The site on this Bacillaceae HTH rpiR-type domain-containing protein posed a problem of mixed chemistry. Phenylalanine, methionine, alanine and proline formed a nonpolar surface across helices and loops, with lysines and glutamines alongside, and a 65-residue minibinder with two helices had to accommodate both. All structures and binding outcomes described here were computed predictions, and none was measured.

Target sequence: MDDLIHKLQHKVAGLTEAQRRIADYIVQNPMEVAFLTVDKLASKVGTSTATIMRFSAAVGYSGFSELQKELQSNMKHKAAPQTRLEANLKHSNKK

Starting binder: EITEEEFEKFFTILQQIIQIAAALAAAAGGGSPEYKKIVENIIDNAFDIFIKIFEEYKKSEKKKQ

In silico complex, binder last:
């Protein structure tokens, strides 16, 4: 998550405004986006699926599915007991 | 075939499994390597199962078109 999410936050140079909105949505909602279809992501961001495909290519993936698989892997690693335990100890807001 | 509503229920279950696993690790004091491995395996398996469920859900959407 941090490597991919951090990369998205800093790789915004050369992205269109719509592509920046996609990157921001992914950064804010990585677990959700890891399990959204491309159509649903387009709806949530307010853009087209073609724009999401171009965004995936601009970030260095052959398509949205490849970006999504890496996001899934990052979420799996972030769910590891060490990371999960630290989050619980930080007393995350439940509201 | 998996509906959008069913898929969202599965996603909620995954979130709950992760929360329960984290709570179990916290309750055990978080120090045992063996216990950490058990919790990691539970999370890994839950993710692997849910990824397969998501792939089936995508196939269901593809048939719609």
């Amino acid at each position: 998550m941090d490597d991919l999410i951090h990369k998205l936050q800093h790789k915004v140079a050369g992205l269109t405004e719509a592509q920046r909105r996609i990157a921001d949505y992914i950064v804010q909602n990585p677990m959700e986006v890891a399990f959204l279809t491309v159509d649903k992501l387009a709806s949530k961001v307010g853009t087209s699926t073609a724009t999401i495909m171009r965004f995936s290519a601009a970030v260095g993936y052959s398509g949205f599915s490849e970006l999504q698989k890496e996001l899934q892997s990052n979420m799996k690693h972030k769910a590891a007991p060490q990371t999960r335990l630290e989050a619980n100890l930080k007393h995350s807001n439940k509201k | 075939e998996i509906t959008e509503e069913e898929f969202e229920k599965f996603f909620t279950i995954l979130q709950q499994i992760i929360q329960i696993a984290a709570a179990l690790a916290a309750a055990a004091g978080g120090g045992s390597p063996e216990y950490k491995k058990i919790v990691e395996n539970i999370i890994d398996n839950a993710f692997d199962i849910f990824i397969k469920i998501f792939e089936e859900y995508k196939k269901s959407e593809k048939k719609k078109q």

At the start, binder Phe11, Phe47, Phe50, Ile51 and Phe54 surrounded target Phe35. Binder Glu4 and Asp48 formed salt bridges with target Lys40 and Lys76, respectively. This design was the first running best, and each variant was built on the running best and compared with it.

Variant 1, p.Ile18Val + p.Phe54Leu, was predicted to destabilize the complex severely. Binder Ile18, in the first helix, had rested against target Ala79, and Phe54, in the second, against target Phe35, Leu36 and Gln68. The variant could not be placed reliably. Both swaps removed nonpolar surface, so either could have been responsible.

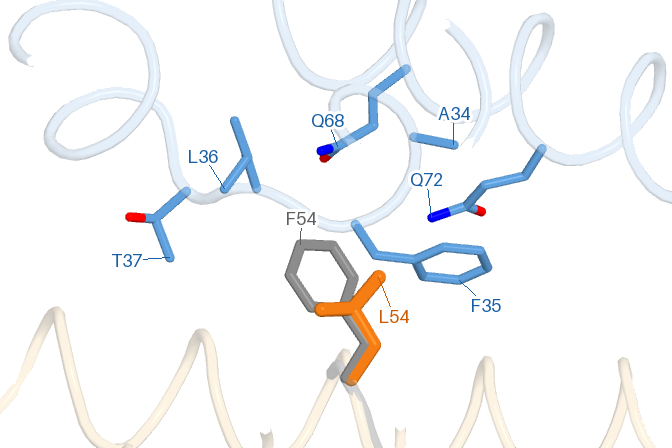
The p.Phe54Leu swap overlaid on the earlier pose, with the old side chain in gray, the new one in orange, and target residues including Phe35, Leu36 and Gln68 in blue. In every panel, a dashed line is a polar contact in that particular model; the text goes by what most predictions agree on, which may be fewer bonds.

Variant 2, p.Phe11Tyr + p.Glu40Asp, was predicted to be neutral and was not kept. In the binder's first helix, Tyr11 retained the aromatic ring and its contacts with target Met31 and Phe35. In the second, Glu40 had lain against target Pro81, whereas the shorter Asp40 only grazed Ala80 and Pro81, apparently at little cost.

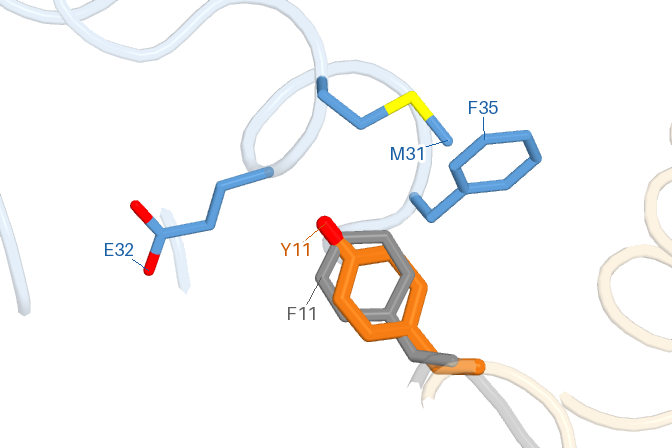
The p.Phe11Tyr swap beside target Met31, Glu32 and Phe35.

With variant 3, p.Glu40Pro + p.Asp48Arg, computed binding went down sharply, and no dependable binding mode remained. Proline may have distorted the second helix where binder Glu40 had met target Pro81. Arginine put a positive charge where binder Asp48 had paired with target Lys76. The two effects could not be separated.

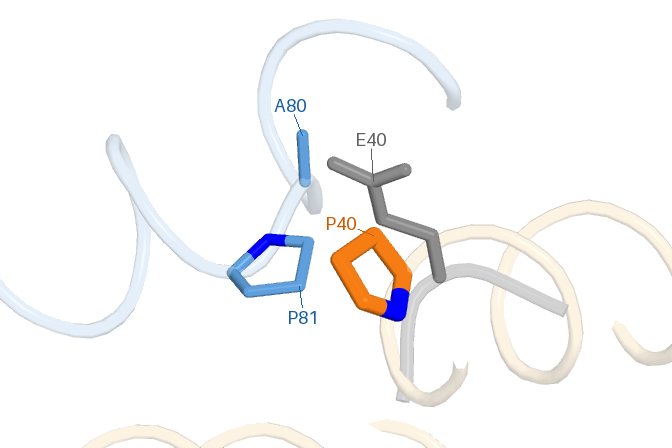
The p.Glu40Pro swap overlaid on the earlier pose, near target Ala80 and Pro81.

For variant 4, p.Val39Ala + p.Phe54Arg, the predicted effect was strongly negative. The binder's position became uncertain, so new contacts could not be read. Alanine shortened a second-helix side chain that had reached target Pro81, while arginine brought a charge to a position facing target Phe35 and Leu36, probably a poor match.

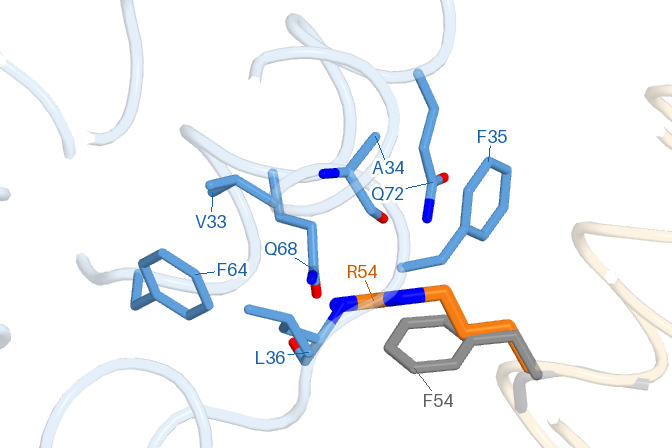
The p.Phe54Arg swap superposed on the earlier pose, with target Phe35, Leu36, Phe64 and Gln68.

Variant 5, p.Phe11Ile + p.Ala26Ile, was expected to reduce affinity. Binder Ile11 kept target Phe35 but lost Met31, and nearby binder Leu14 picked up Phe35. Position 26, further along the first helix, had no persistent target contact before or after. Loss of the ring at position 11 seemed the likelier cause, though an effect of Ile26 on the fold remained possible.

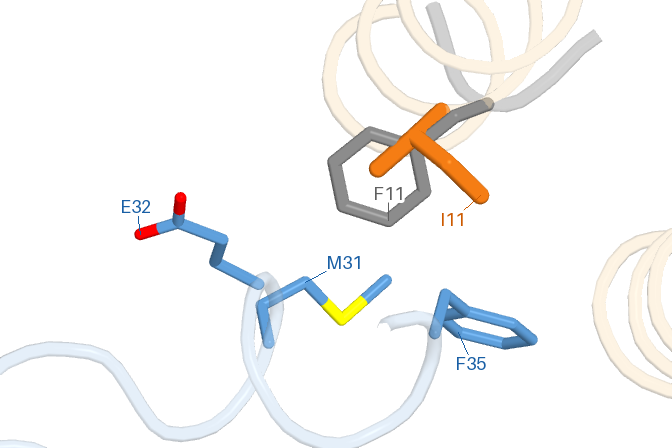
The p.Phe11Ile swap with target Met31, Glu32 and Phe35.

Variant 6, p.Ile18Asp + p.Phe47Glu, was predicted to be highly deleterious. Binder Phe47, midway along the second helix, had spanned target Met31, Phe35, Met75, Lys76 and Ala79, and Ile18 had also met Ala79. No trustworthy arrangement emerged afterward, plausibly because carboxylates are costly to strip of water against a largely nonpolar surface.

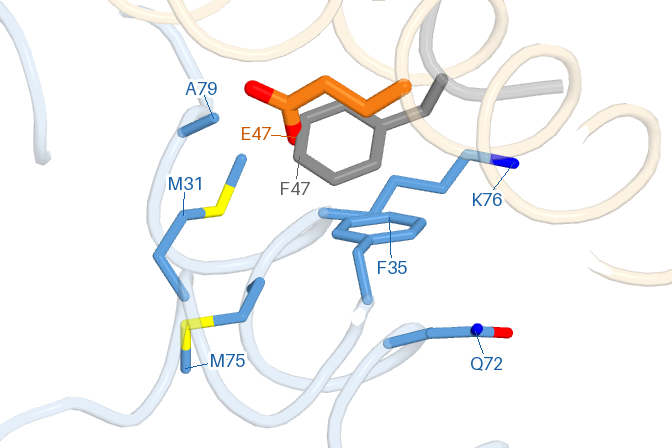
The p.Phe47Glu swap overlaid on the earlier pose, among target Met31, Phe35, Met75, Lys76 and Ala79.

Variant 7, p.Lys36Arg + p.Asp44Ser, left computed binding about level and was set aside. In the second helix, binder Arg36 brushed target Pro81, where lysine had made no lasting contact. Ser44 only skimmed target Lys76, against which Asp44 had sat, suggesting that this carboxylate was dispensable.

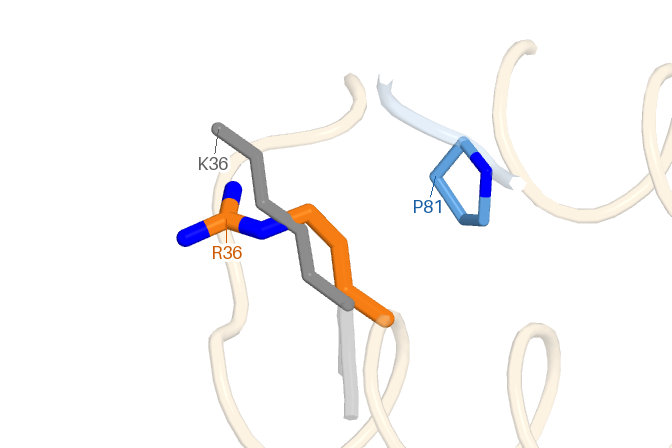
The p.Lys36Arg swap near target Pro81.

Variant 8, p.Glu8Asp + p.Phe54Leu, was expected to reduce affinity greatly. It gave no well-defined complex. Binder Glu8, in the first helix, had lacked a regular target partner, and its swap preserved the charge. As in variant 1, suspicion fell on removing the Phe54 ring from target Phe35, Leu36 and Gln68, although that swap was never made alone.

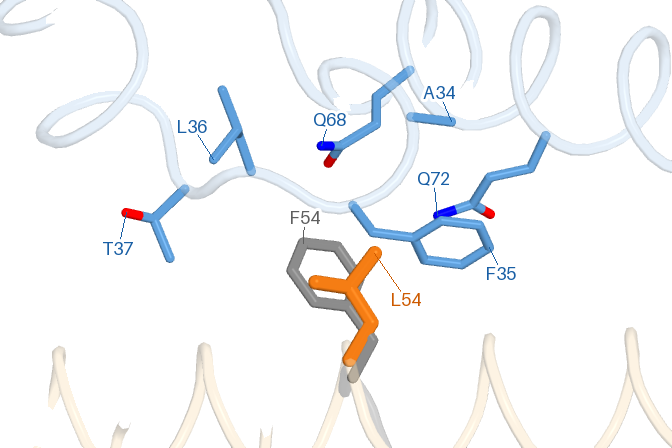
The p.Phe54Leu swap superposed on the earlier pose, beside target Phe35, Leu36, Thr37 and Gln68.

Variant 9, p.Ala22Gln + p.Asp44Trp, was predicted to stabilize the complex and became the running best, with both swaps carried forward. In the first helix, binder Ala22 had only grazed target Arg84, whereas Gln22 hydrogen-bonded to the backbone of target Ala79. Trp44 kept the contact with target Lys76 and extended over His77 and Ala80, while binder Glu40 gained target Thr83. The amide's reach, the broad indole surface or both may have helped.

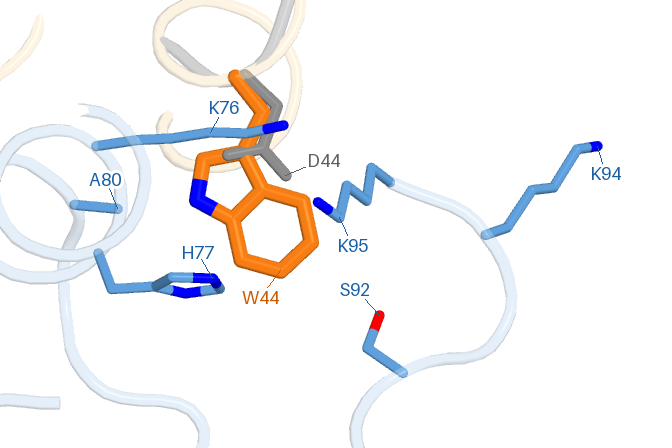
The p.Asp44Trp swap with the old binder overlaid on the new pose, near target Lys76, His77 and Ala80.

With variant 10, p.Leu14Phe + p.Phe50Met, computed binding went up, and both swaps entered the running best. Binder Leu14 had touched target Met31, and Phe14 reached Phe35 as well. On the other helix, Met50 preserved the contact with Phe35. Binder Phe54 gained target Thr37, while Glu40 lost Thr83. Flexible methionine may have made room for the new ring, but neither swap was tested alone.

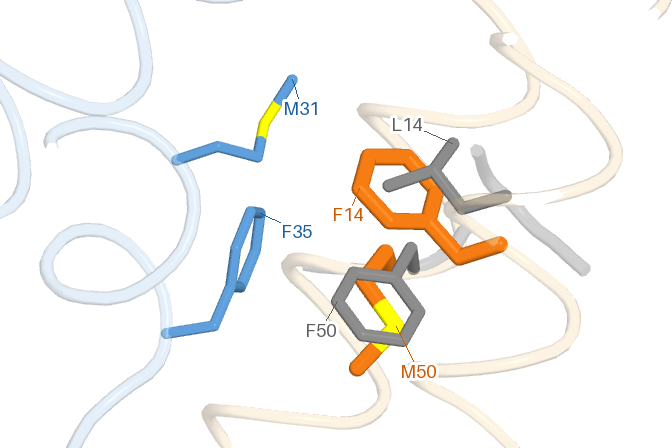
The p.Leu14Phe + p.Phe50Met swaps beside target Met31 and Phe35.

Variant 11, p.Phe47Val + p.Phe54Leu, had a large negative predicted effect. Binder Val47 retained target Met75 and Lys76 but lost Met31, Phe35 and Ala79, and Leu54 retained only Phe35. The Gln22 hydrogen bond disappeared, as did the contacts of binder Ile43 with target Ala80 and binder Trp44 with target His77. Smaller aliphatic groups apparently could not fill the space left by these rings.

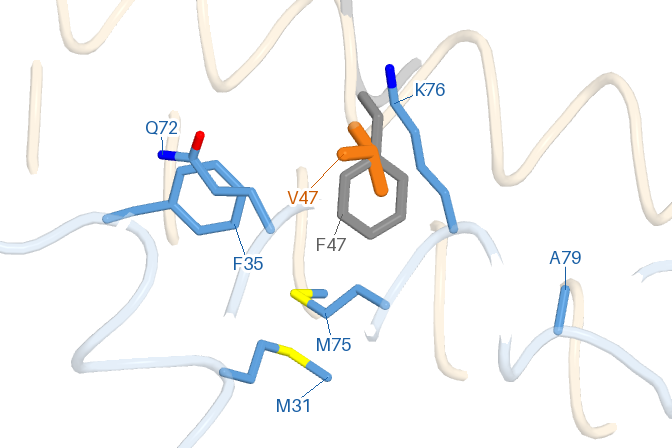
The p.Phe47Val swap among target Met31, Phe35, Met75, Lys76 and Ala79.

Variant 12, p.Ala25Leu + p.Lys37Arg, was expected to leave affinity essentially unchanged, and the running best stood. Binder position 25, in the first helix, traded a faint contact with target Pro81 for one with Ala79. Arg37, in the second, reached target Glu86, where lysine had had no stable partner. Binder Val39 lost target Pro81, while Phe47 and the Gln22 hydrogen bond both let go of Ala79. Gains and losses may have cancelled.

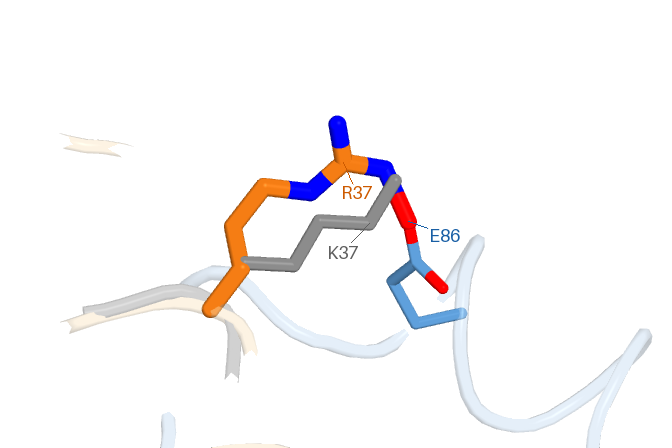
The p.Lys37Arg swap near target Glu86, with the old binder overlaid on the new pose.

Variant 13, p.Ile43Trp + p.Gln65Asn, was predicted to be deleterious. Binder Ile43, in the second helix, had sat against target Ala79 and Ala80. Trp43 added Lys76 and Pro81 and hydrogen-bonded to the backbone of Met75 and Lys76, and binder Ala25 settled against Pro81. However, binder Gln22 and Phe47 lost target Ala79, and Trp44 lost Ala80. The C-terminal swap removed a marginal contact with target Asp39. The bulky indole may have gained its contacts by displacing its neighbours.

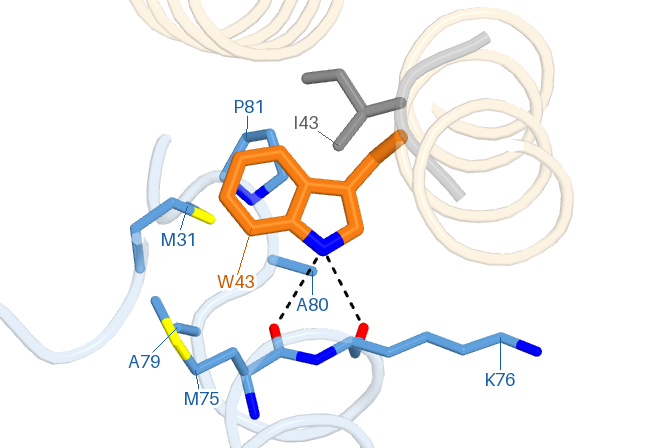
The p.Ile43Trp swap with target Met75, Lys76, Ala79, Ala80 and Pro81.

For variant 14, p.Phe11Tyr + p.Ile51Val, the predicted effect was neutral, and neither swap was retained. Binder Tyr11 kept target Phe35 but this time lost Met31. In the second helix, Val51 met target Phe35 and Gln72 just as isoleucine had. Together with variants 2 and 5, this suggested that a ring at position 11 mattered more than its particular contact with Met31.

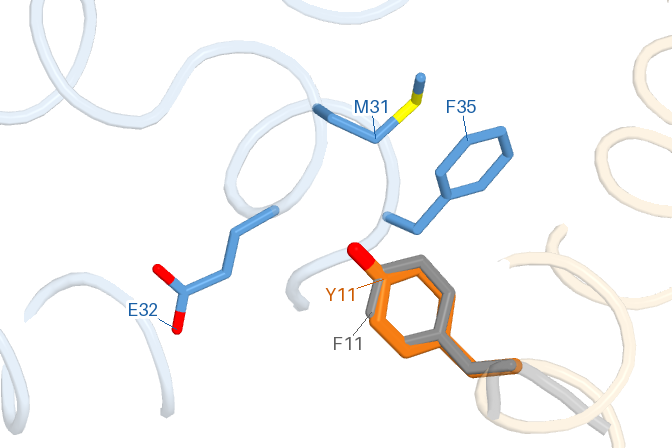
The p.Phe11Tyr swap next to target Met31, Glu32 and Phe35.

Variant 15, p.Glu1Ser + p.Ile38Ala, was expected to enhance affinity and became the running best. Neither the binder's N-terminal residue nor position 38, in the second helix, engaged the target consistently before or after. The contacts did not explain the gain.

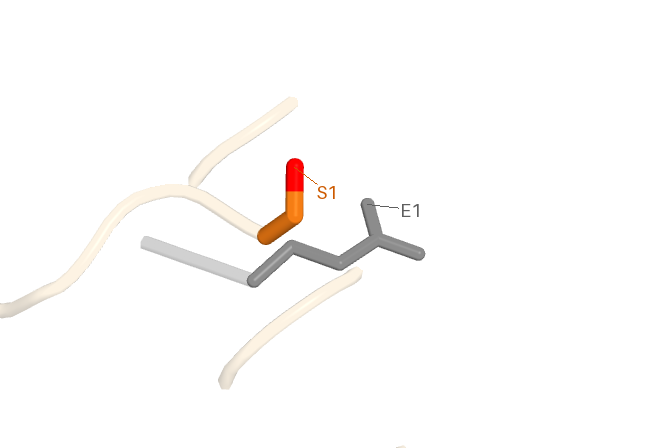
The p.Glu1Ser swap, with no target residue near enough to be drawn.

Variant 16, p.Ala25Tyr + p.Phe54Val, was predicted to destabilize the complex and was dropped. Binder Tyr25 brushed target Pro81, as alanine had, and also Thr83. Val54 kept target Phe35 but lost Leu36, Thr37 and Gln68, and binder Phe11 lost target Met31. A new hydrogen bond from binder Lys58 to target Gln68 apparently did not make up for the missing ring.

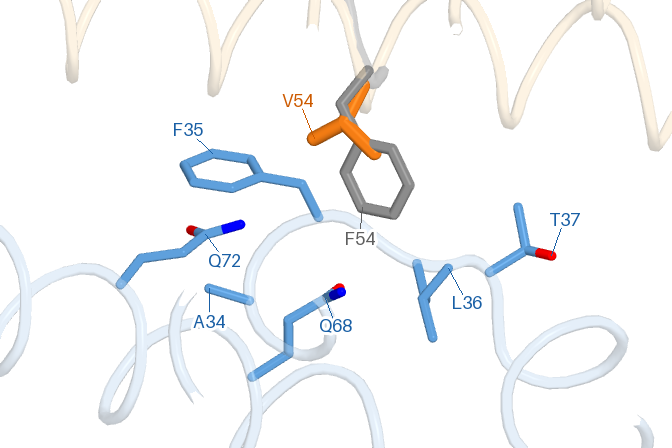
The p.Phe54Val swap beside target Phe35, Leu36, Thr37 and Gln68.

The overall best was variant 15, carrying p.Glu1Ser + p.Leu14Phe + p.Ala22Gln + p.Ile38Ala + p.Asp44Trp + p.Phe50Met. Its computed binding was far better than that of the start, and its interface was predicted with confidence.

Final binder: SITEEEFEKFFTIFQQIIQIAQALAAAAGGGSPEYKKAVENIIWNAFDIMIKIFEEYKKSEKKKQ

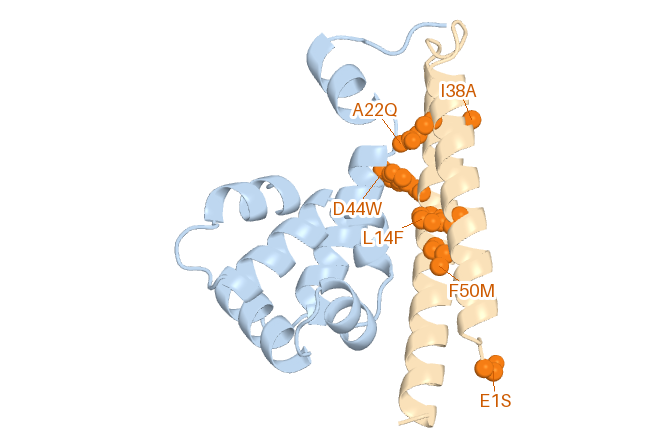
The whole final complex, with the target in pale blue, the binder in pale orange and the side chains that differ from the start as orange spheres.

The predictions favored a nonpolar, largely aromatic cluster around target Met31 and Phe35. Binder Phe47 and Phe54 appeared to carry the interface, since every variant replacing either fared worse, though always with a second swap present. Around them, the preferred set was an aromatic ring at position 11, Phe14 together with Met50, and isoleucine or valine at 51. Toward target Lys76 through Pro81, the predictions favored binder Gln22 together with Trp44, and a moderately sized Ile43. Binder Glu4 and Asp48 kept their salt bridges to the target lysines, although Glu4 was never varied. The paired swaps argued against shrinking the central rings, placing charges on the nonpolar face, introducing proline into the second helix, reversing the charge opposite target Lys76 and crowding position 43.